The target is a DUF2442 domain-containing protein from Rhodospirillales, possibly just one domain of it: MNLFEITAAVAHPDHTVTITWTDGMIGVVDFLPIIDRGGWFTPLRDGDYFAATMVVLPGGAGVTWPEEIDYSADFLRLVAFPDGLPG

The starting binder is an antibody Fv with heavy and light variable domains: VH: QVQLVQSGAEVKKPGASVKVSCKAFGYNSTILSTHWVRQAPGQGLEWVGWINRFRGRTNYAQKFQGRVTMTRDTSISTAYMELSRLRSDDTAVYYCARMNMELLAMVIWGQGTMVTVSS VL: DIQMTQSPSSVSASVGDRVTIACRASESIDNNVNWYQQRPGKAPQLLIYAASTLYSGVPSRFSGSGSGTDFTLTINSLQPEDFATYYCQQDYTRRGTFGGGTKLEIK

Folding the sequences together gives this model.
């Protein structure tokens, strides 16, 4: 089973994140549907805050925000490329 | 495709501790945090707490503060829940579950671990 | 913590009946309610998330509605496999508070 780590990620004020994985693939994930749920996601509604505070977790395991809102590299890969991973 | 496999049933005496393990197998895009939920015989679901996979931070239900400790070992994809100073009313099935962070719901559940506390 | 109050605690019904189960949150949680089904001896299974969205593979006879504090789960034509216990859960906070459950029994 192939697991891809993140080599680079850039969060944008429009609530998207551009991600590069270890195999060189580049994808875009839209977080707005999640952020629109409100609740503990409310601080991320500020697009500048969303973009400025995201960091990549150690080893490229995922992304995180200061609120400990974490998403794994694998989750983000499947969202960006829903037709699947190489078997 | 993803399975959570928990350690086997435990029988304990009052005052003892129990440590339940929850190992993740298979390809899983949602492995960021583990929740623990218990269910006493004939009773409803009771949330115990959660542990963040990467940061290791924990959040416990108020009822369990001071008696529960959640840990994890990311190298073997395993989360643990330890409950101390056991009482007979801690007799329950203990479930681990993983939250799907797109749905914000617990979609992957372990099979449950029966913990019986009897004198 | 947000309290989730579920009613009724049990209901008796027949195959083909329509059943509605209610859940009330102690404060507004927008649409942040999930519904789970638990068959005897089994782990819970997700039915509905975000108050009204059916999880993949869940039959269309299940539906959810509500927002704010008042939520419902409806089963429109009961099947034999639907006799189980149902739980609501809030996901508005990082704490996974469940309602007390509703046991659906065959009449």
């Amino acid at each position: 089973m192939n697991l891809f780590e993140i080599t680079a990620a850039v969060a944008h004020p429009d609530h998207t994140v551009t991600i590069t994985w270890t195999d060189g693939m580049i994808g875009v994930v839209d977080f707005l549907p999640i952020i629109d749920r409100g609740g503990w996601f409310t601080p991320l509604r500020d697009g500048d805050y969303f973009a400025a505070t995201m960091v990549v977790l150690p080893g490229g395991a995922g992304v995180t925000w200061p609120e400990e809102i974490d998403y794994s590299a694998d989750f983000l890969r499947l969202v960006a490329f829903p037709d699947g991973l190489p078997g | 495709q993803v399975q959570l496999v928990q350690s086997g049933a435990e029988v304990k005496k009052p005052g003892a501790s129990v440590k339940v393990s929850c190992k993740a197998f298979g390809y899983n895009s949602t492995i960021l945090s583990t929740h623990w939920v218990r269910q006493a015989p004939g009773q409803g679901l009771e949330w115990v707490g959660w542990i963040n996979r990467f940061r290791g931070r924990t959040n416990y239900a108020q009822k369990f503060q001071g008696r529960v400790t959640m840990t994890r070992d990311t190298s073997i994809s395993t989360a643990y829940m330890e409950l101390s100073r056991l009482r007979s009313d801690d007799t329950a099935v203990y479930y681990c579950a993983r939250m799907n962070m797109e749905l914000l719901a617990m979609v992957i559940w372990g099979q449950g671990t029966m913990v019986t506390v009897s004198s | 913590d947000i309290q989730m109050t579920q009613s009724p605690s049990s209901v008796s019904a027949s195959v083909g009946d329509r059943v509605t189960i209610a859940c009330r949150a102690s404060e507004s949680i927008d649409n942040n309610v999930n519904w789970y089904q638990q068959r005897p001896g089994k782990a819970p299974q997700l039915l509905i998330y975000a108050a009204s969205t059916l999880y993949s593979g869940v039959p269309s006879r299940f539906s959810g509605s509500g927002s704010g504090t008042d939520f419902t789960l409806t089963i429109n034509s009961l099947q034999p496999e639907d006799f189980a216990t149902y739980y609501c859960q809030q996901d508005y906070t990082r704490r996974g508070t469940f309602g007390g459950g509703t046991k659906l029994e065959i009449k």

The site has an acidic strand carrying target Glu68 and Asp70, a hydrophobic patch around target Tyr71 and Phe75, and a helix and loop presenting target Arg37 and Trp40. Binder residues are always marked heavy or light, and numbering is sequential along each chain. All structures and outcomes here are computed, and none has been checked by experiment. Each trial is compared with the baseline, the best design so far.

How do light D91L and Y92V alter the way the binder recognises the target?

Result: Predicted recognition is about unchanged, so the baseline stays. Light Leu91 gives up a salt bridge to target Arg37 and a backbone hydrogen bond to Trp40. Light Val92 keeps the packing on target Gly39 and the backbone bond to Trp40, which needs no tyrosine ring. New heavy-chain contacts with target Trp40 may offset the losses.

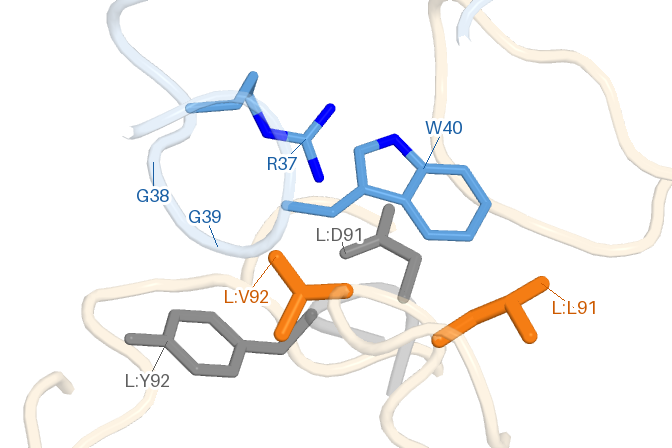
Light D91L and Y92V, with old side chains gray and new ones orange, beside target Arg37, Gly39 and Trp40 in blue. Throughout, dashed lines are the polar contacts of just the one model drawn; the description keeps to bonds found in a majority of the models.

Does binding get worse or better with heavy S29W and L32R?

Result: Worse, the prediction says. In the baseline, heavy Ser29 meets target Ser72 and Asp74, while heavy Leu32 rests on target Asp70, Tyr71 and Ser72. The variant cannot be placed reliably, so crowding by the larger side chains is only a guess.

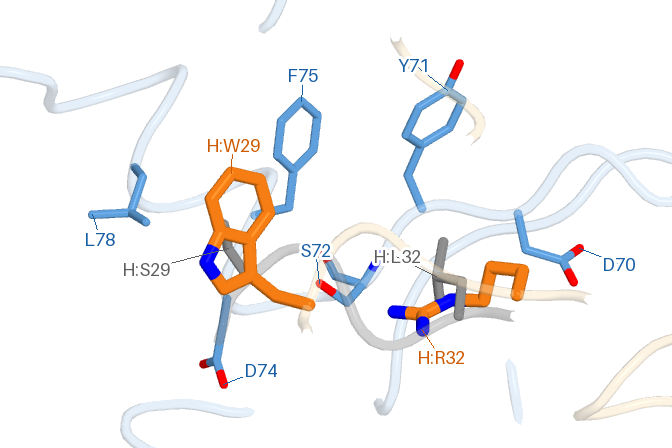
Heavy S29W and L32R, with target Asp70, Tyr71, Ser72 and Asp74.

How does heavy L32V with light T93K fare against the baseline?

Result: It is predicted to fare about equally and is not kept. The shorter heavy Val32 retains target Asp70 but loses Tyr71 and Ser72, apparently at little cost. Light residue 93 only grazes target Trp40, whether threonine or lysine.

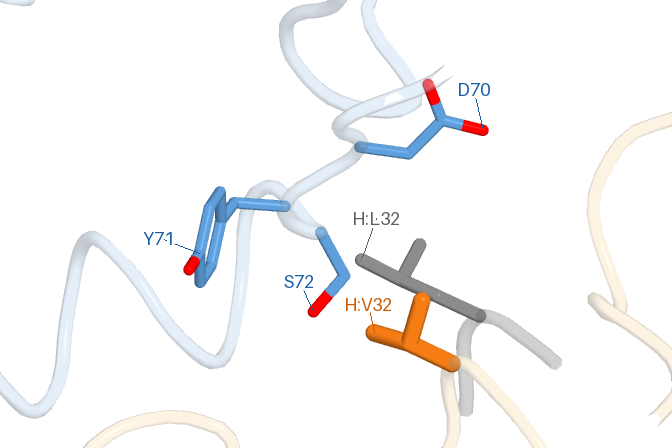
Heavy L32V, with target Asp70, Tyr71 and Ser72.

What do heavy N28Y and S29Y do to recognition?

Result: Modelled recognition hardly changes, and the baseline stands. Heavy Tyr28 brushes target Met1, where asparagine had no lasting contact. Heavy Tyr29 keeps serine's contacts with target Ser72 and Asp74 and adds Phe75. A ring seems to fit here without clear benefit.

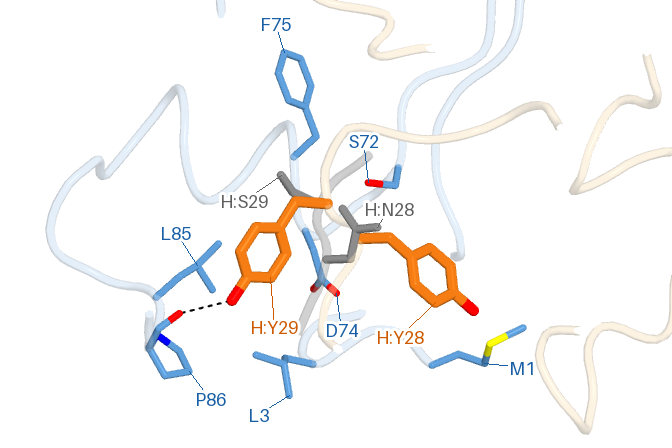
Heavy N28Y and S29Y, with target Met1, Ser72, Asp74 and Phe75.

Can you tell whether binding gets worse or better with heavy N52R and L104D?

Result: Worse, by prediction. Heavy Asn52 hydrogen-bonds to target Asp70 in the baseline, and heavy Leu104 lies against target Arg37 and Phe41. Putting a charge against a phenyl ring could be costly, but the variant yields no dependable structure to show this.

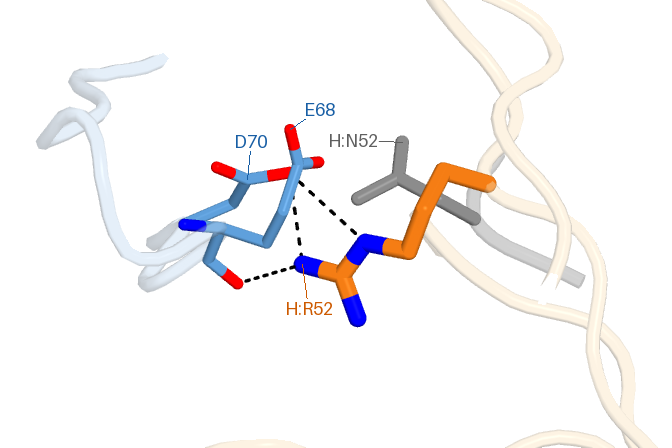
Heavy N52R, with target Glu68 and Asp70.

How do heavy T30I and E102L fare compared with the baseline?

Result: They are predicted to fare better, and both enter the baseline. Heavy Leu102 reaches target Val79 as well as Phe75, which glutamate already touched, and a nonpolar side chain plausibly suits this patch better than an acid. Heavy residue 30 makes no steady contact before or after, though an indirect effect is possible. Heavy Leu104 also gains target Ile34 and Trp40.

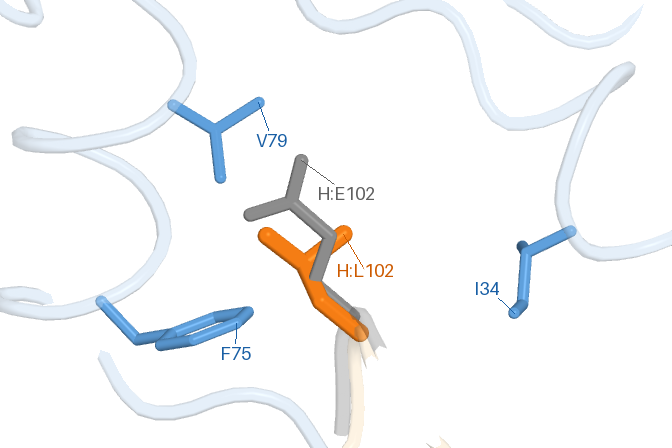
Heavy E102L, with target Ile34, Phe75 and Val79.

How do heavy N52K and L102F alter recognition?

Result: Predicted recognition improves, and both replacements are carried forward. Heavy Lys52 turns the hydrogen bond with target Asp70 into a salt bridge and also bonds to the backbone of Glu68. Heavy Phe102 keeps target Phe75 and Val79 and adds Val29, Phe31 and Tyr71, suggesting that the ring fills a hydrophobic pocket. Either replacement, or both, could be responsible.

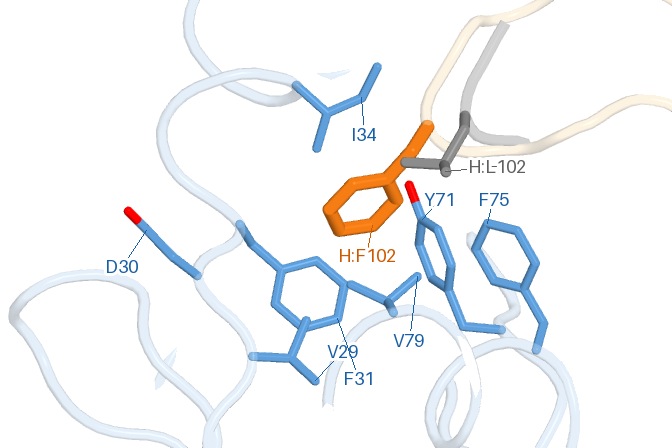
Heavy L102F, with target Val29, Phe31, Tyr71, Phe75 and Val79.

Would you expect worse or better binding with heavy K52N and F102R?

Result: Far worse, as computed. Heavy Asn52 falls back to a hydrogen bond with target Asp70. Heavy Arg102 holds target Phe75 and Val79 but loses Val29, Phe31 and Tyr71. A charged group probably suits this pocket poorly, although the salt bridge disappears at the same time.

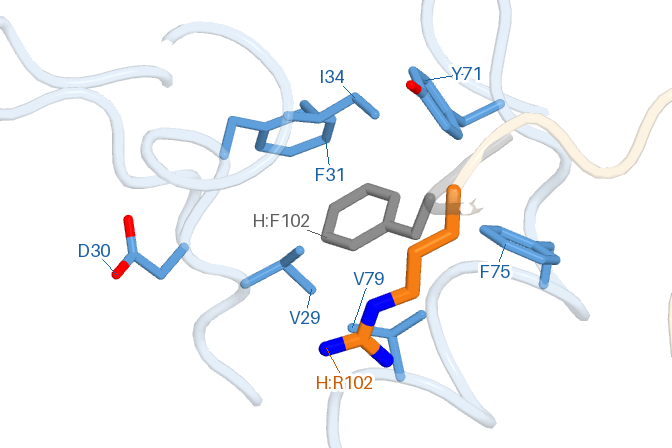
Heavy F102R, with target Val29, Phe31, Tyr71, Phe75 and Val79.

How does the heavy K52Q and F102I variant fare?

Result: It fares far worse in the prediction. Heavy Gln52 keeps the bond to the backbone of target Glu68 but loses the salt bridge to Asp70. Of the ring's partners, heavy Ile102 retains only target Phe75. Being hydrophobic may not be enough without the shape to reach into the pocket.

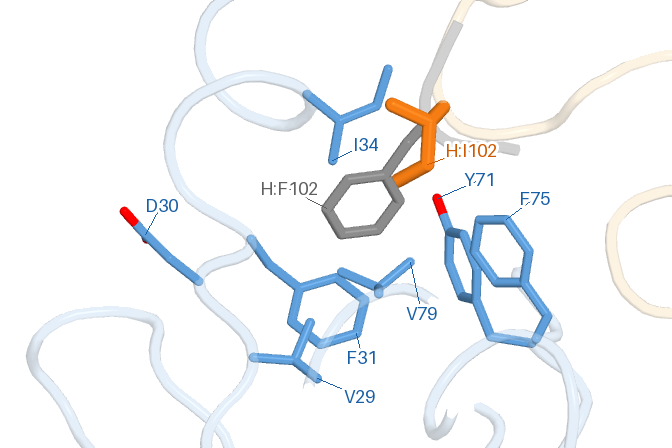
Heavy F102I, with target Val29, Phe31, Tyr71, Phe75 and Val79.

How does recognition respond to heavy I30L with light D91Y?

Result: It is predicted to stay about the same, and neither is kept. Heavy Ile30 by now contacts target Ala61, Ser72 and Asp74, and leucine keeps only Ser72. Light Tyr91 exchanges aspartate's polar bonds to target Arg37 and Trp40 for packing on Trp40. The lost contacts appear replaceable.

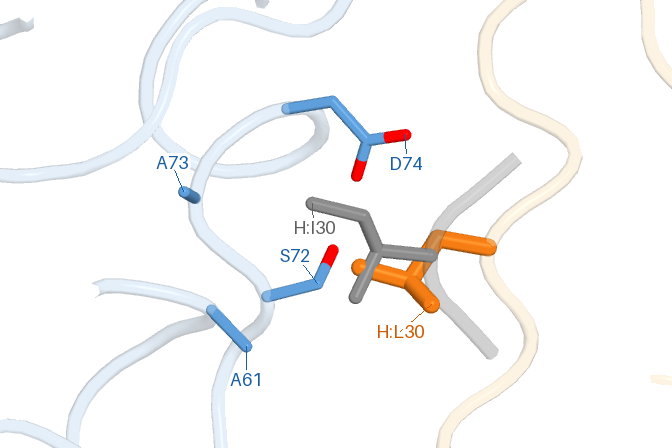
Heavy I30L, with target Ala61, Ser72 and Asp74.

Is binding worse or better with heavy S29H and F54L?

Result: Worse, according to the modelling. Heavy His29 packs against target Leu3 and Asp74, whereas serine now only skims Asp74. Heavy Leu54 meets target Ser72 instead of the ring's partners Leu57, Pro58 and Ala61, and heavy Leu32 also loses target Leu57. Uncovering that nonpolar surface may outweigh the gains.

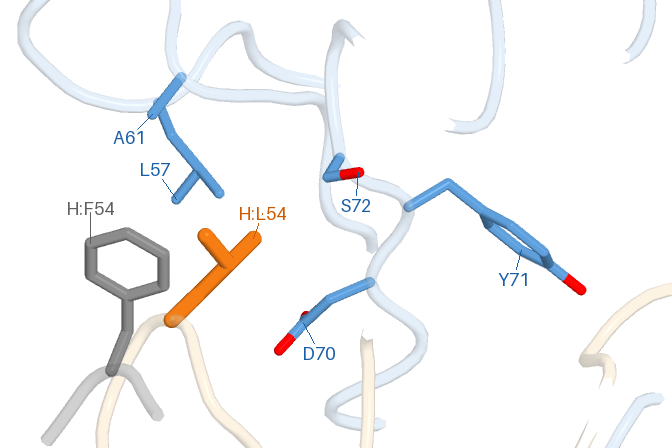
Heavy F54L, with the old binder laid onto the new pose, beside target Leu57, Ala61 and Ser72.

How do light A50L and D91S fare against the baseline?

Result: They fare about equally in the model and are left behind. Light Leu50 leans on target Arg37, which alanine scarcely reached. Light Ser91 makes a hydrogen bond to that arginine in place of the salt bridge and loses the bond to target Trp40. Once more, the acid looks optional.

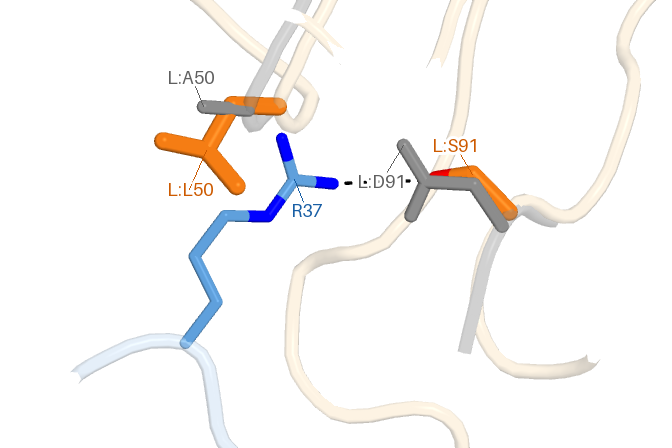
Light A50L and D91S, with target Arg37.

How do heavy F102L and L104G change recognition?

Result: Predicted recognition worsens. Heavy Leu102 keeps most of the pocket, trading target Val29 for Ile34. Heavy Gly104 has no side chain to replace leucine's packing on target Ile34, Arg37, Trp40 and Phe41. That gap is a plausible cause, but it cannot be separated from the loss of the ring.

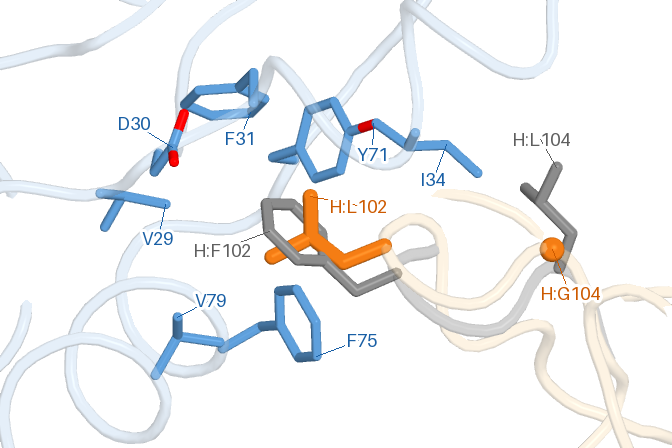
Heavy F102L and L104G, with target Val29, Phe31, Ile34 and Phe75.

Can you say whether heavy K52N and F54V make binding worse or better?

Result: Better, by prediction, and this becomes the baseline. Heavy Asn52 gives up lysine's bonds and hardly reaches target Asp70. Heavy Val54 loses target Pro58, keeps Leu57 and Ala61, and adds Asp70 and Ser72. The binder shifts, bringing heavy Tyr27 onto target Leu3 and Asp74 while heavy Ile30 leaves target Ser72 and Asp74. The smaller valine may permit a better seating, one that does without the lysine's salt bridge.

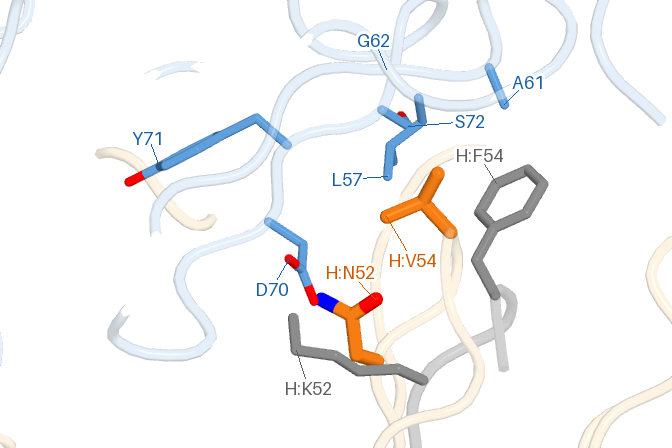
Heavy K52N and F54V, with the old binder laid onto the new pose, beside target Leu57, Ala61, Asp70 and Ser72.

How does heavy F102W with light N32E fare in comparison?

Result: It is predicted to fare worse. Heavy Trp102 keeps the pocket contacts and adds target Asp30 and Ile34. Light Glu32 forms a salt bridge with target Arg37 but loses asparagine's hydrogen bonds to its side chain and backbone. The contacts do not settle why: tryptophan may be too bulky, or those hydrogen bonds may matter.

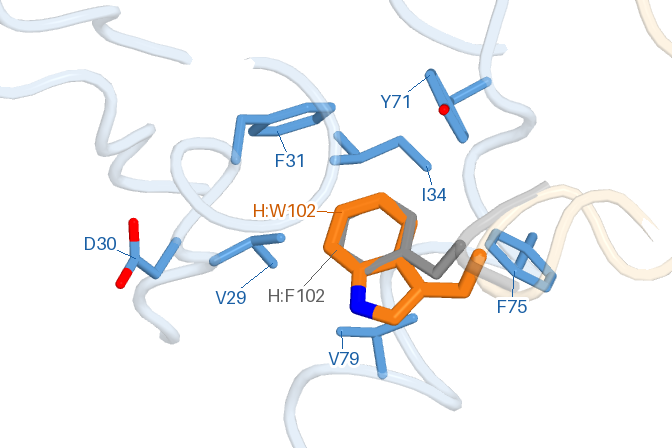
Heavy F102W, with target Asp30, Phe31, Ile34, Tyr71 and Phe75.

The best design overall carries heavy T30I, F54V and E102F, with heavy Asn52 restored and the light chain unchanged. It has a confidently modelled interface and is predicted to be far better than the start.

Its sequence is: VH: QVQLVQSGAEVKKPGASVKVSCKAFGYNSIILSTHWVRQAPGQGLEWVGWINRVRGRTNYAQKFQGRVTMTRDTSISTAYMELSRLRSDDTAVYYCARMNMFLLAMVIWGQGTMVTVSS VL: DIQMTQSPSSVSASVGDRVTIACRASESIDNNVNWYQQRPGKAPQLLIYAASTLYSGVPSRFSGSGSGTDFTLTINSLQPEDFATYYCQQDYTRRGTFGGGTKLEIK

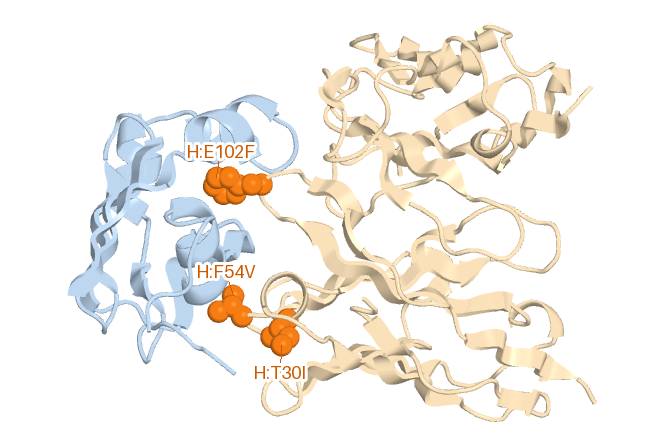
The whole final complex, with the target pale blue, the binder pale orange and side chains that differ from the start as orange spheres.

What, then, does this target want? Every trial pairs two replacements, so preferences at single positions are inferences. The predictions most consistently favor heavy Phe102 in the pocket formed by target Val29, Phe31, Tyr71, Phe75 and Val79, with heavy Leu104 beside it on target Ile34 and Phe41. They also favor a compact valine at heavy 54 that keeps target Leu57 and Ala61 covered, paired with heavy Asn52.

Around this core, heavy Tyr27 and Met101 add packing, heavy Arg53 and Arg57 pair with the target's acids, light Asn32 holds target Arg37, and light residue 92 bonds backbone to backbone with target Trp40. Light position 91 tolerates varied side chains.

The predictions disfavor variants with charged, aliphatic or larger side chains at heavy 102, aspartate or glycine at heavy 104, or leucine at heavy 54, along with the pairing of heavy Trp29 and Arg32. They seem to reward a close hydrophobic fit more reliably than an extra salt bridge or added bulk.